# Editing a nanobody against a streptococcal accessory protein

The target is a putative bacteriocin transport accessory protein from Streptococcus: MSSFEESVAQFKEVTAKELSEKLANKEDLVAFIGRPTCPYCQRFVPKLANVIKEESIAVYYLNSGNLEDQSQIMALRNKYDVPTVPGLLVSKAGETKVVCDSSVTEPFISSFIKG

The starting binder is a 120-residue nanobody: QVQLVESGGGLVQAGGSLRLSCAASGSVSSFAYVGWYRQAPGKQREVVATSAMDEPLYYADSVKGRFTISRDNDKNTVDLQMNNLKPEDTADYYCRALPPDSHSTDDSYWGQGTQVTVSS

Predicted starting complex, target first:
Amino acid sequence: MSSFEESVAQFKEVTAKELSEKLANKEDLVAFIGRPTCPYCQRFVPKLANVIKEESIAVYYLNSGNLEDQSQIMALRNKYDVPTVPGLLVSKAGETKVVCDSSVTEPFISSFIKG
Amino acid sequence: QVQLVESGGGLVQAGGSLRLSCAASGSVSSFAYVGWYRQAPGKQREVVATSAMDEPLYYADSVKGRFTISRDNDKNTVDLQMNNLKPEDTADYYCRALPPDSHSTDDSYWGQGTQVTVSS
């Protein structure tokens, strides 16, 4: 099992519709947007997995490589300004923020989620 | 430091066509993301079309089938072909680019814009 597969096994995979509904309802959440075939996602996601495991944080996974969900995924990404993957989206108190950078450190990821 | 300069805007009659070009100081093939956005007076800026590395092209529903985004490696531009133009396409059009591994969407490079006016 790849490092990516081991990491995302800790997340809850959702469709774009499910994630969009949660965001429209202003739910507090953390979402990872990416796909297994992306080298940048492969670099990023193990770091995210380490952070959420140590801090007991729940994370949703939106698989940007899902062809059957592709148009809704792209609509969601453009609505919330997720131009590239990996994307880490945090919704808190009805406001969203995103970082699209596979080179961020685990302390940065932790601070981004908590802040 | 990447610089983006849009061109090709102007006045056109409804039903007409325009081709917008976004010239880049860096190689357009290296951008993780390029996109065309527009802002009409009194409205929020909206995405029109996007081209991200290894991902499908995206078009807003209002322009799908009429507009085409492309990267031209020979001219080193990101182009937007706009066909069957309508008065509601009147806006300032902006090019956006992100290098690989941007730290934030605020790290985007934006052009200064080019005005498109579609008369009825």

The site spans the target's helices (P39, Y40, M74, R77, N78, F108), a strand (V98, V99) and loops (R35, D81, P83, T84, V85, C100, D101, V104). At the start, the binder's CDR2 faces R35, M74, R77 and N78, its CDR1 rests on P83, and its CDR3 reaches from D81 to Y40.

Every structure and binding change here is computed by a predictive model, not measured. Residues are numbered sequentially along each chain, with no antibody scheme. Each mutant is built on the running best and compared with it.

## E55->Y/D101->N/H103->N

Does E55->Y/D101->N/H103->N weaken or strengthen binding to the target?

Prediction: Weakens it greatly.

The binder's E55 forms salt bridges with target R35 and R77, its D101 pairs with target R43, and its H103 hydrogen-bonds to the target's own D101. The mutant has no reliable placement. Neutral side chains cannot keep those salt bridges, a plausible cause, though the edits are not tested separately.

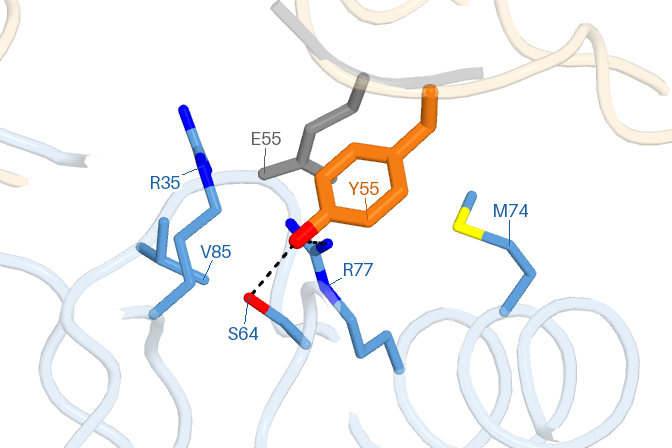
E55->Y near target R35, M74 and R77, with the old side chain gray, the new one orange and target residues blue. Dashes in these pictures mark polar contacts in a single prediction; only those that persist from model to model count as bonds in the text.

## T50->S/E55->T/D101->Y

Does T50->S/E55->T/D101->Y improve recognition of the target?

Prediction: No, recognition is far worse.

The binder's T50 only grazes target M74 and N78, but the other edits remove the same two acids as before. Again the model cannot settle on a pose, which suggests that at least one of those charges helps anchor the starting design.

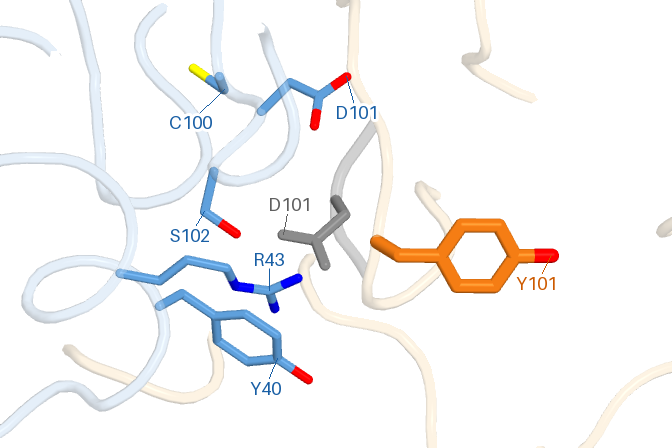
D101->Y laid onto the earlier pose, near target Y40, R43 and S102.

## Y58->H

What is the best estimate for Y58->H: stronger, weaker or preserved binding?

Prediction: Weaker, by this estimate.

The binder's Y58 lies against target M74 and N78. Histidine keeps the M74 contact and hydrogen-bonds to N78, while the binder's distant D101 loses its hold on target Y40 and R43. The smaller ring may seat the nanobody differently, at a cost the hydrogen bond does not repay.

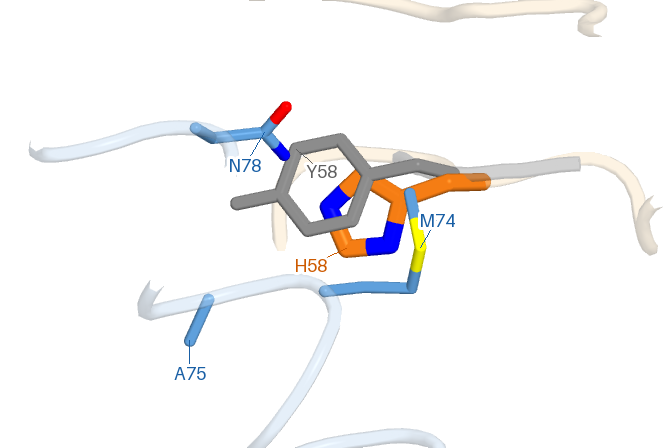
Y58->H beside target M74, A75 and N78.

## T50->E/A52->V/M53->E

Does T50->E/A52->V/M53->E weaken or strengthen binding?

Prediction: Weakens it sharply.

These CDR2 residues make only glancing contacts: T50 with target M74 and N78, A52 with P83, and M53 with R35. Yet the mutant has no dependable pose. The old contacts do not explain this, though added charge or bulk could be hard to accommodate.

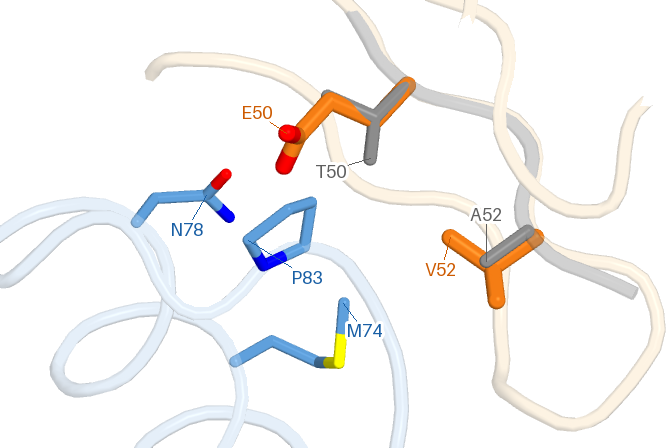
T50->E and A52->V laid onto the earlier pose, near target M74, N78 and P83.

## A32->S/Y58->S/H103->K

Does A32->S/Y58->S/H103->K give better recognition of the target?

Prediction: No, it gives much poorer recognition.

The binder's A32 just brushes target T84. Serine at 58 removes the ring that covers target M74 and N78, and lysine at 103 replaces the histidine bonded to target D101. No convincing pose emerges. Losing the ring would fit the Y58->H result, but the blame could be shared.

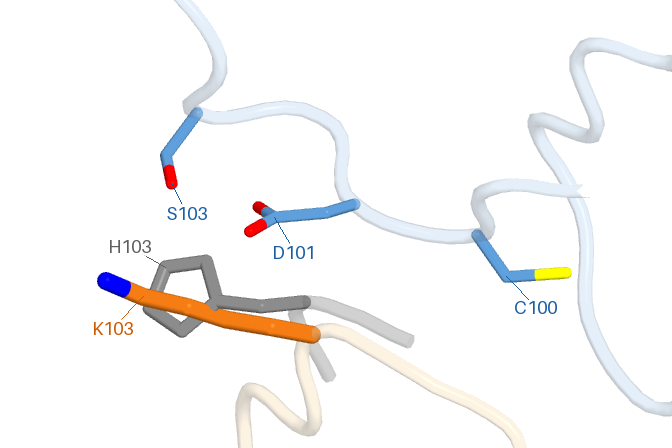
H103->K near target C100, D101 and S103.

## Y33->E/A52->V/P100->V

Is Y33->E/A52->V/P100->V likely to strengthen, weaken or preserve binding?

Prediction: Weaken it, by a wide margin.

The binder's Y33 sits against target P83, while A52 and P100 lightly touch P83 and Y40, respectively. The mutant's placement is uncertain. An aromatic ring suits proline's nonpolar surface far better than glutamate does, although A52->V, present in two poor mutants, is also a suspect.

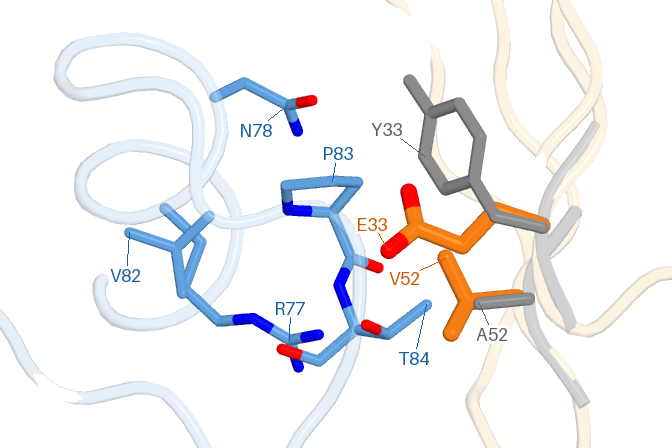
Y33->E and A52->V laid onto the earlier pose, near target V82, P83 and T84.

## T50->W

Does T50->W weaken or strengthen binding?

Prediction: Neither; it holds about steady.

Where threonine hardly reaches, tryptophan presses on target M74 and hydrogen-bonds to N78. The binder's P56 also gains contact with M74, and its Y58 a hydrogen bond to N78. There is evidently room for a large ring, but the extra contacts bring no clear gain. The starting design remains the running best.

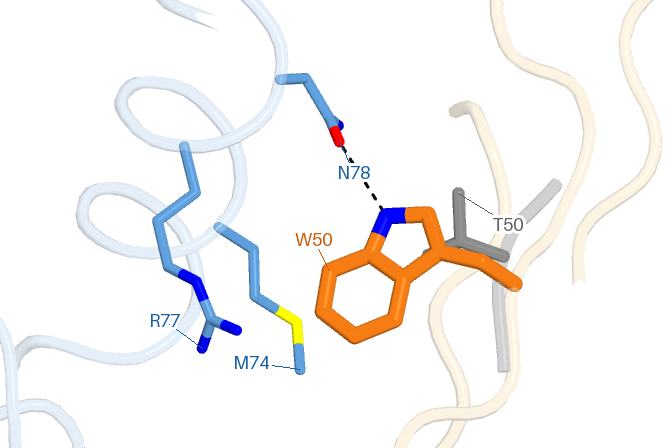
T50->W beside target M74, R77 and N78.

## Y33->F/S102->A/T105->P

Does Y33->F/S102->A/T105->P improve recognition of the target?

Prediction: Yes, recognition improves.

The binder's F33 keeps the contact with target P83, while A102 gives up serine's hydrogen bond to the backbone of target C100. P105 loses threonine's hydrogen bond to target D81 but still lies against D81 and P83, and now reaches V98 and C100. Proline may suit this largely nonpolar patch and stiffen CDR3, though the gain belongs to the set. It comes despite the binder's D106 moving close to the like-charged D81. This mutant becomes the running best.

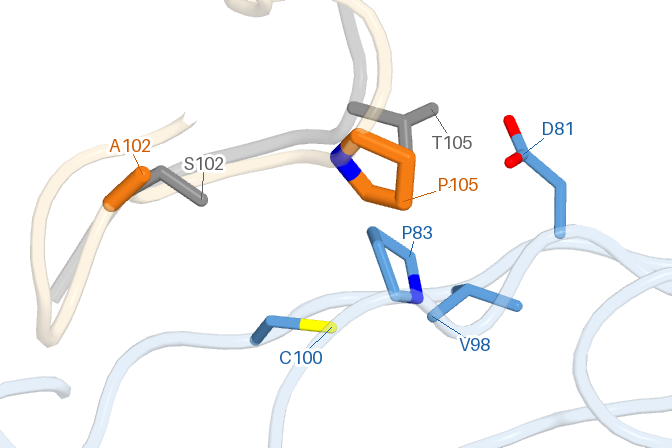
T105->P and S102->A with target D81, P83, V98 and C100.

## D101->Y/S104->W/P105->L

What is the best estimate for D101->Y/S104->W/P105->L: stronger, weaker or preserved binding?

Prediction: Much weaker.

The binder's D101 pairs with target R43, touches Y40 and hydrogen-bonds to S102, whereas tyrosine finds no lasting contact. L105 leaves proline's patch, and both it and W104, whose predecessor grazed target V98, merely skim target D101. The binder's P100 also loses Y40. Together, the bulkier residues appear to unseat CDR3.

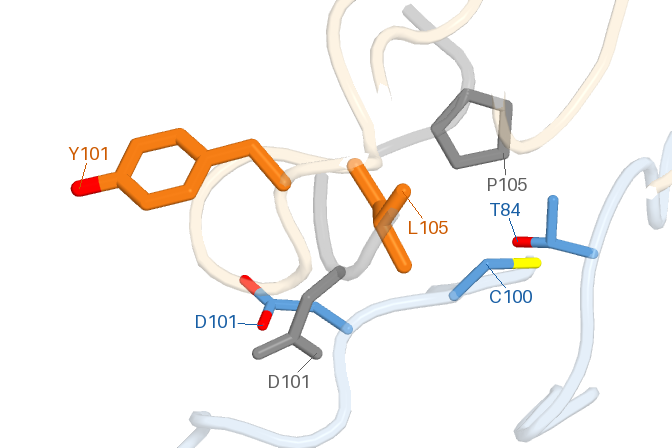
D101->Y and P105->L near target T84, C100 and D101, with the old binder laid onto the new pose.

## A32->K

Does A32->K weaken or strengthen binding?

Prediction: Strengthens it.

Alanine scarcely meets target T84, but lysine is long enough to hydrogen-bond to the backbone of target C100. The binder's F33 gains contact with T84, and its D54 a backbone-mediated hydrogen bond with R35. In exchange, the binder's E55 loses target R35, P56 loses Q70, and Y58 stops packing against N78. The new anchor and the accompanying adjustment seem to outweigh those losses. K32 joins the running best.

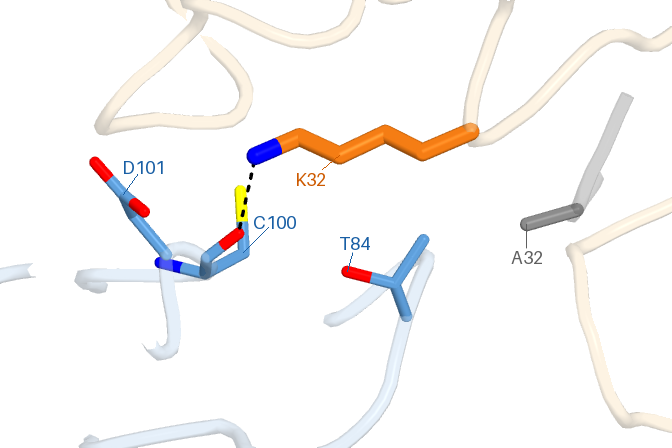
A32->K beside target T84, C100 and D101.

## K32->E/Y58->N/P105->V

Does K32->E/Y58->N/P105->V give better recognition of the target?

Prediction: No, recognition drops steeply.

Glutamate cannot donate lysine's hydrogen bond to target C100, asparagine lacks the ring that covers target M74, and valine frees the backbone that P105 constrains. The model finds no trustworthy pose, and any of these losses could contribute.

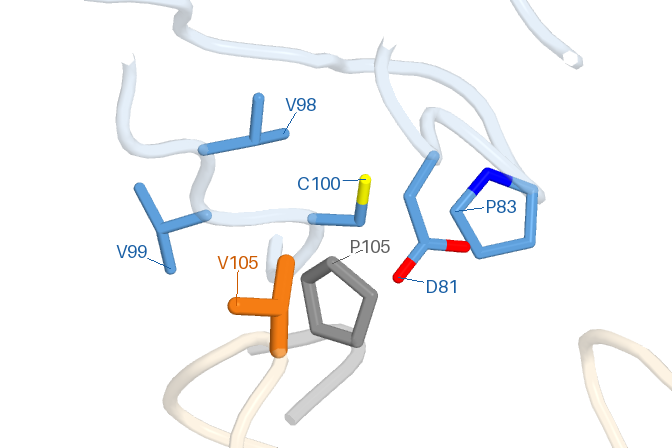
P105->V near target D81, P83, V98 and C100.

## R96->G/L98->Q/A102->S

Is R96->G/L98->Q/A102->S likely to strengthen, weaken or preserve binding?

Prediction: Weaken it severely.

Glycine removes the binder's salt bridge from R96 to target D81, and glutamine puts a polar group where L98 meets target P83. A102 has only faint contacts to lose. With no firm pose to inspect, the first two edits are the likelier causes.

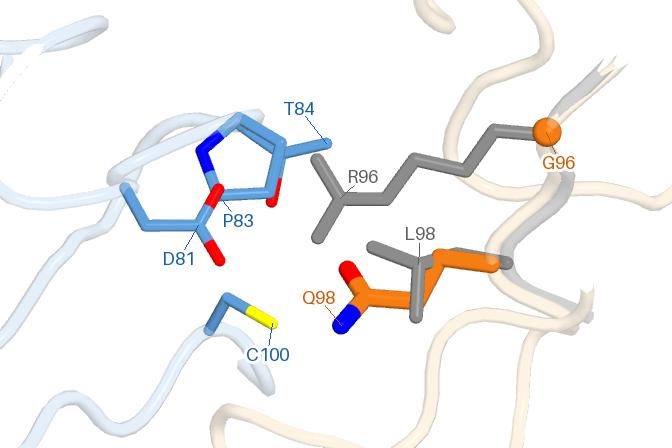
L98->Q and R96->G laid onto the earlier pose, near target D81, P83 and T84.

## M53->H

Does M53->H weaken or strengthen binding?

Prediction: Neither; it stays about level.

The binder's M53 has no consistent partner in the running best, and histidine only brushes target Y40. So light a touch apparently adds little, and the edit is not carried forward here.

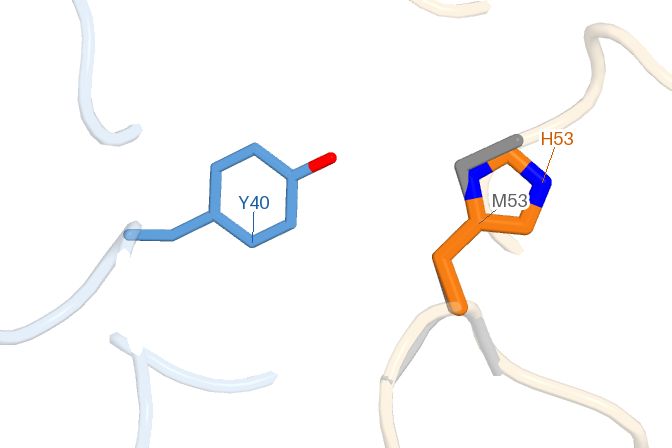
M53->H beside target Y40.

## A102->S

Does A102->S improve recognition of the target?

Prediction: No, recognition is essentially unchanged.

Both side chains just skim target C100 and D101. Serine does not recover its original hydrogen bond, and the binder's P105 loses contact with C100. This suggests that position 102 contributes little to either the earlier gain or the earlier loss. Alanine stays.

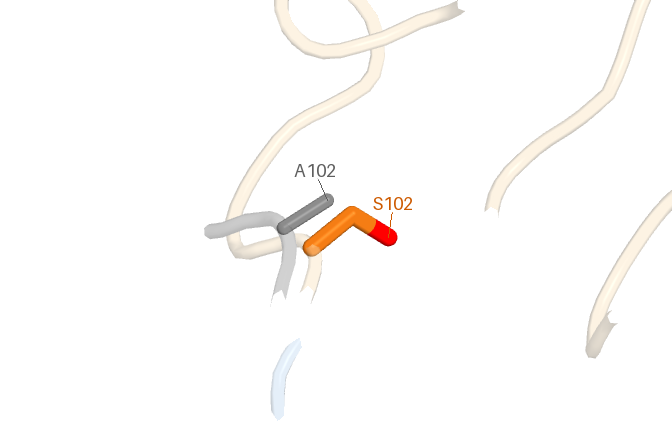
A102->S, with no target residue close enough to draw.

## F33->Y/P100->F/H103->R

What is the best estimate for F33->Y/P100->F/H103->R: stronger, weaker or preserved binding?

Prediction: Roughly preserved.

Either ring at binder position 33 covers target P83 and T84. F100 grazes target Y40, where proline has no stable contact. R103 keeps the backbone-to-backbone hydrogen bond with target C100 and trades histidine's hydrogen bond to target D101 for packing against D101, V104 and F108. Gains and losses may cancel, and the running best is unchanged.

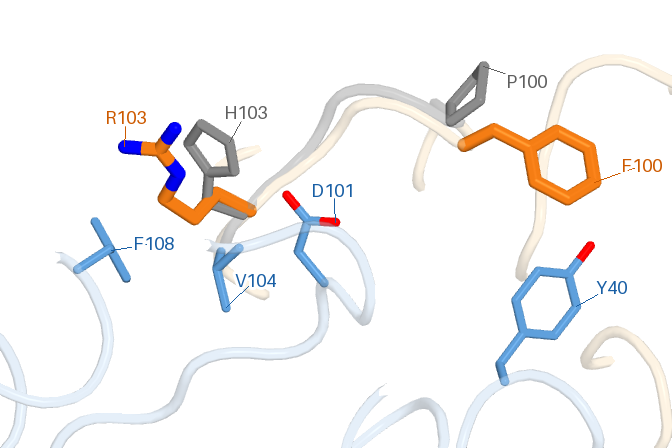
H103->R and P100->F with target Y40, D101, V104 and F108.

## M53->H/P100->F/H103->I

Does M53->H/P100->F/H103->I weaken or strengthen binding?

Prediction: Strengthens it.

The binder's H53 and F100 both settle against target Y40, at positions that had no steady partner. I103 gives up the hydrogen bond to target D101, keeps the backbone bond with C100, and packs against D101 and F108. The binder's K32 also gains contact with target T84, and its D54 a salt bridge to R35.

M53->H and P100->F each appear in a neutral mutant, so the gain may come from the two rings cooperating, from isoleucine suiting the nonpolar F108, or both. All three edits enter the running best.

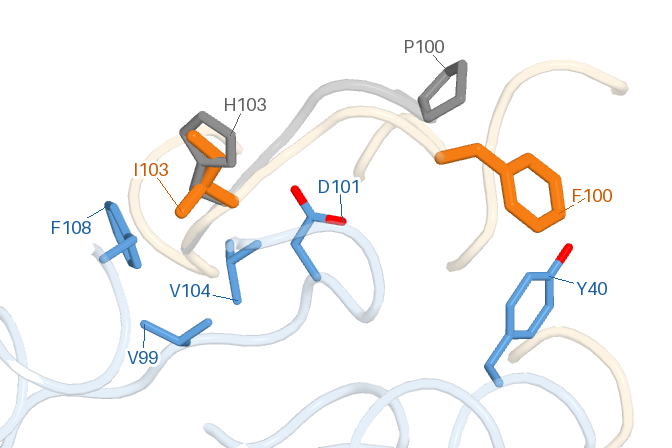
H103->I and P100->F with target Y40, D101 and F108.

## K32->G/I103->H/P105->S

Does K32->G/I103->H/P105->S give better recognition of the target?

Prediction: No, recognition worsens greatly.

The binder's G32 loses the bond to target C100 and only grazes T84. H103 hydrogen-bonds to target D101 but loses F108 and the C100 backbone bond. S105 hydrogen-bonds to target D81 and keeps P83, but lets go of V98 and C100.

The pose shifts: the binder's H53 leaves target Y40, while E55, P56 and Y58 return to their starting contacts. The recovered contacts apparently cannot replace the grip around C100.

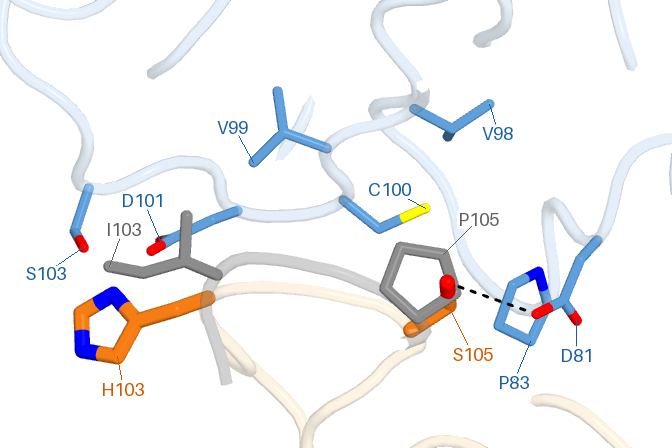
I103->H and P105->S with target D81, P83, V98, C100 and D101.

## What this target wants

The best design overall carries A32->K/Y33->F/M53->H/P100->F/S102->A/H103->I/T105->P. It has a confidently modelled interface and is predicted to bind far better than the start.

Its sequence is: QVQLVESGGGLVQAGGSLRLSCAASGSVSSFKFVGWYRQAPGKQREVVATSAHDEPLYYADSVKGRFTISRDNDKNTVDLQMNNLKPEDTADYYCRALPFDAISPDDSYWGQGTQVTVSS

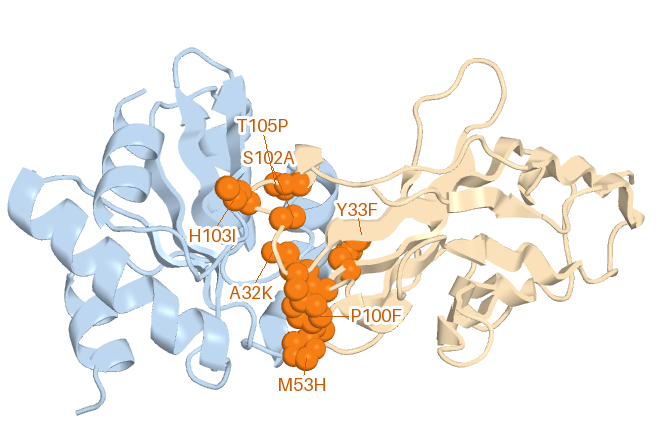
The final complex, with the target pale blue, the binder pale orange and the changed side chains as orange spheres.

The predictions favor a close grip around target C100: a long hydrogen-bond donor at binder position 32, a backbone bond and nonpolar side chain at 103 reaching F108, and proline at 105 against P83 and V98. Of these, only K32 shows its benefit as a lone edit.

They also favor rings on the target's exposed side chains: phenylalanine or tyrosine at 33 for P83 and T84, tyrosine at 58 for M74, and H53 with F100 for Y40. Complementary charges complete the interface, with binder D54 facing target R35, E55 facing R77, and R96 facing D81.

The edits to avoid, mostly judged in combination, are shrinking Y58, removing the charge at 55 or 96, putting acids at 32 or 33, and crowding bulky residues into 101, 104 and 105. Tryptophan at 50 and serine at 102 are tolerated, with no predicted gain in binding.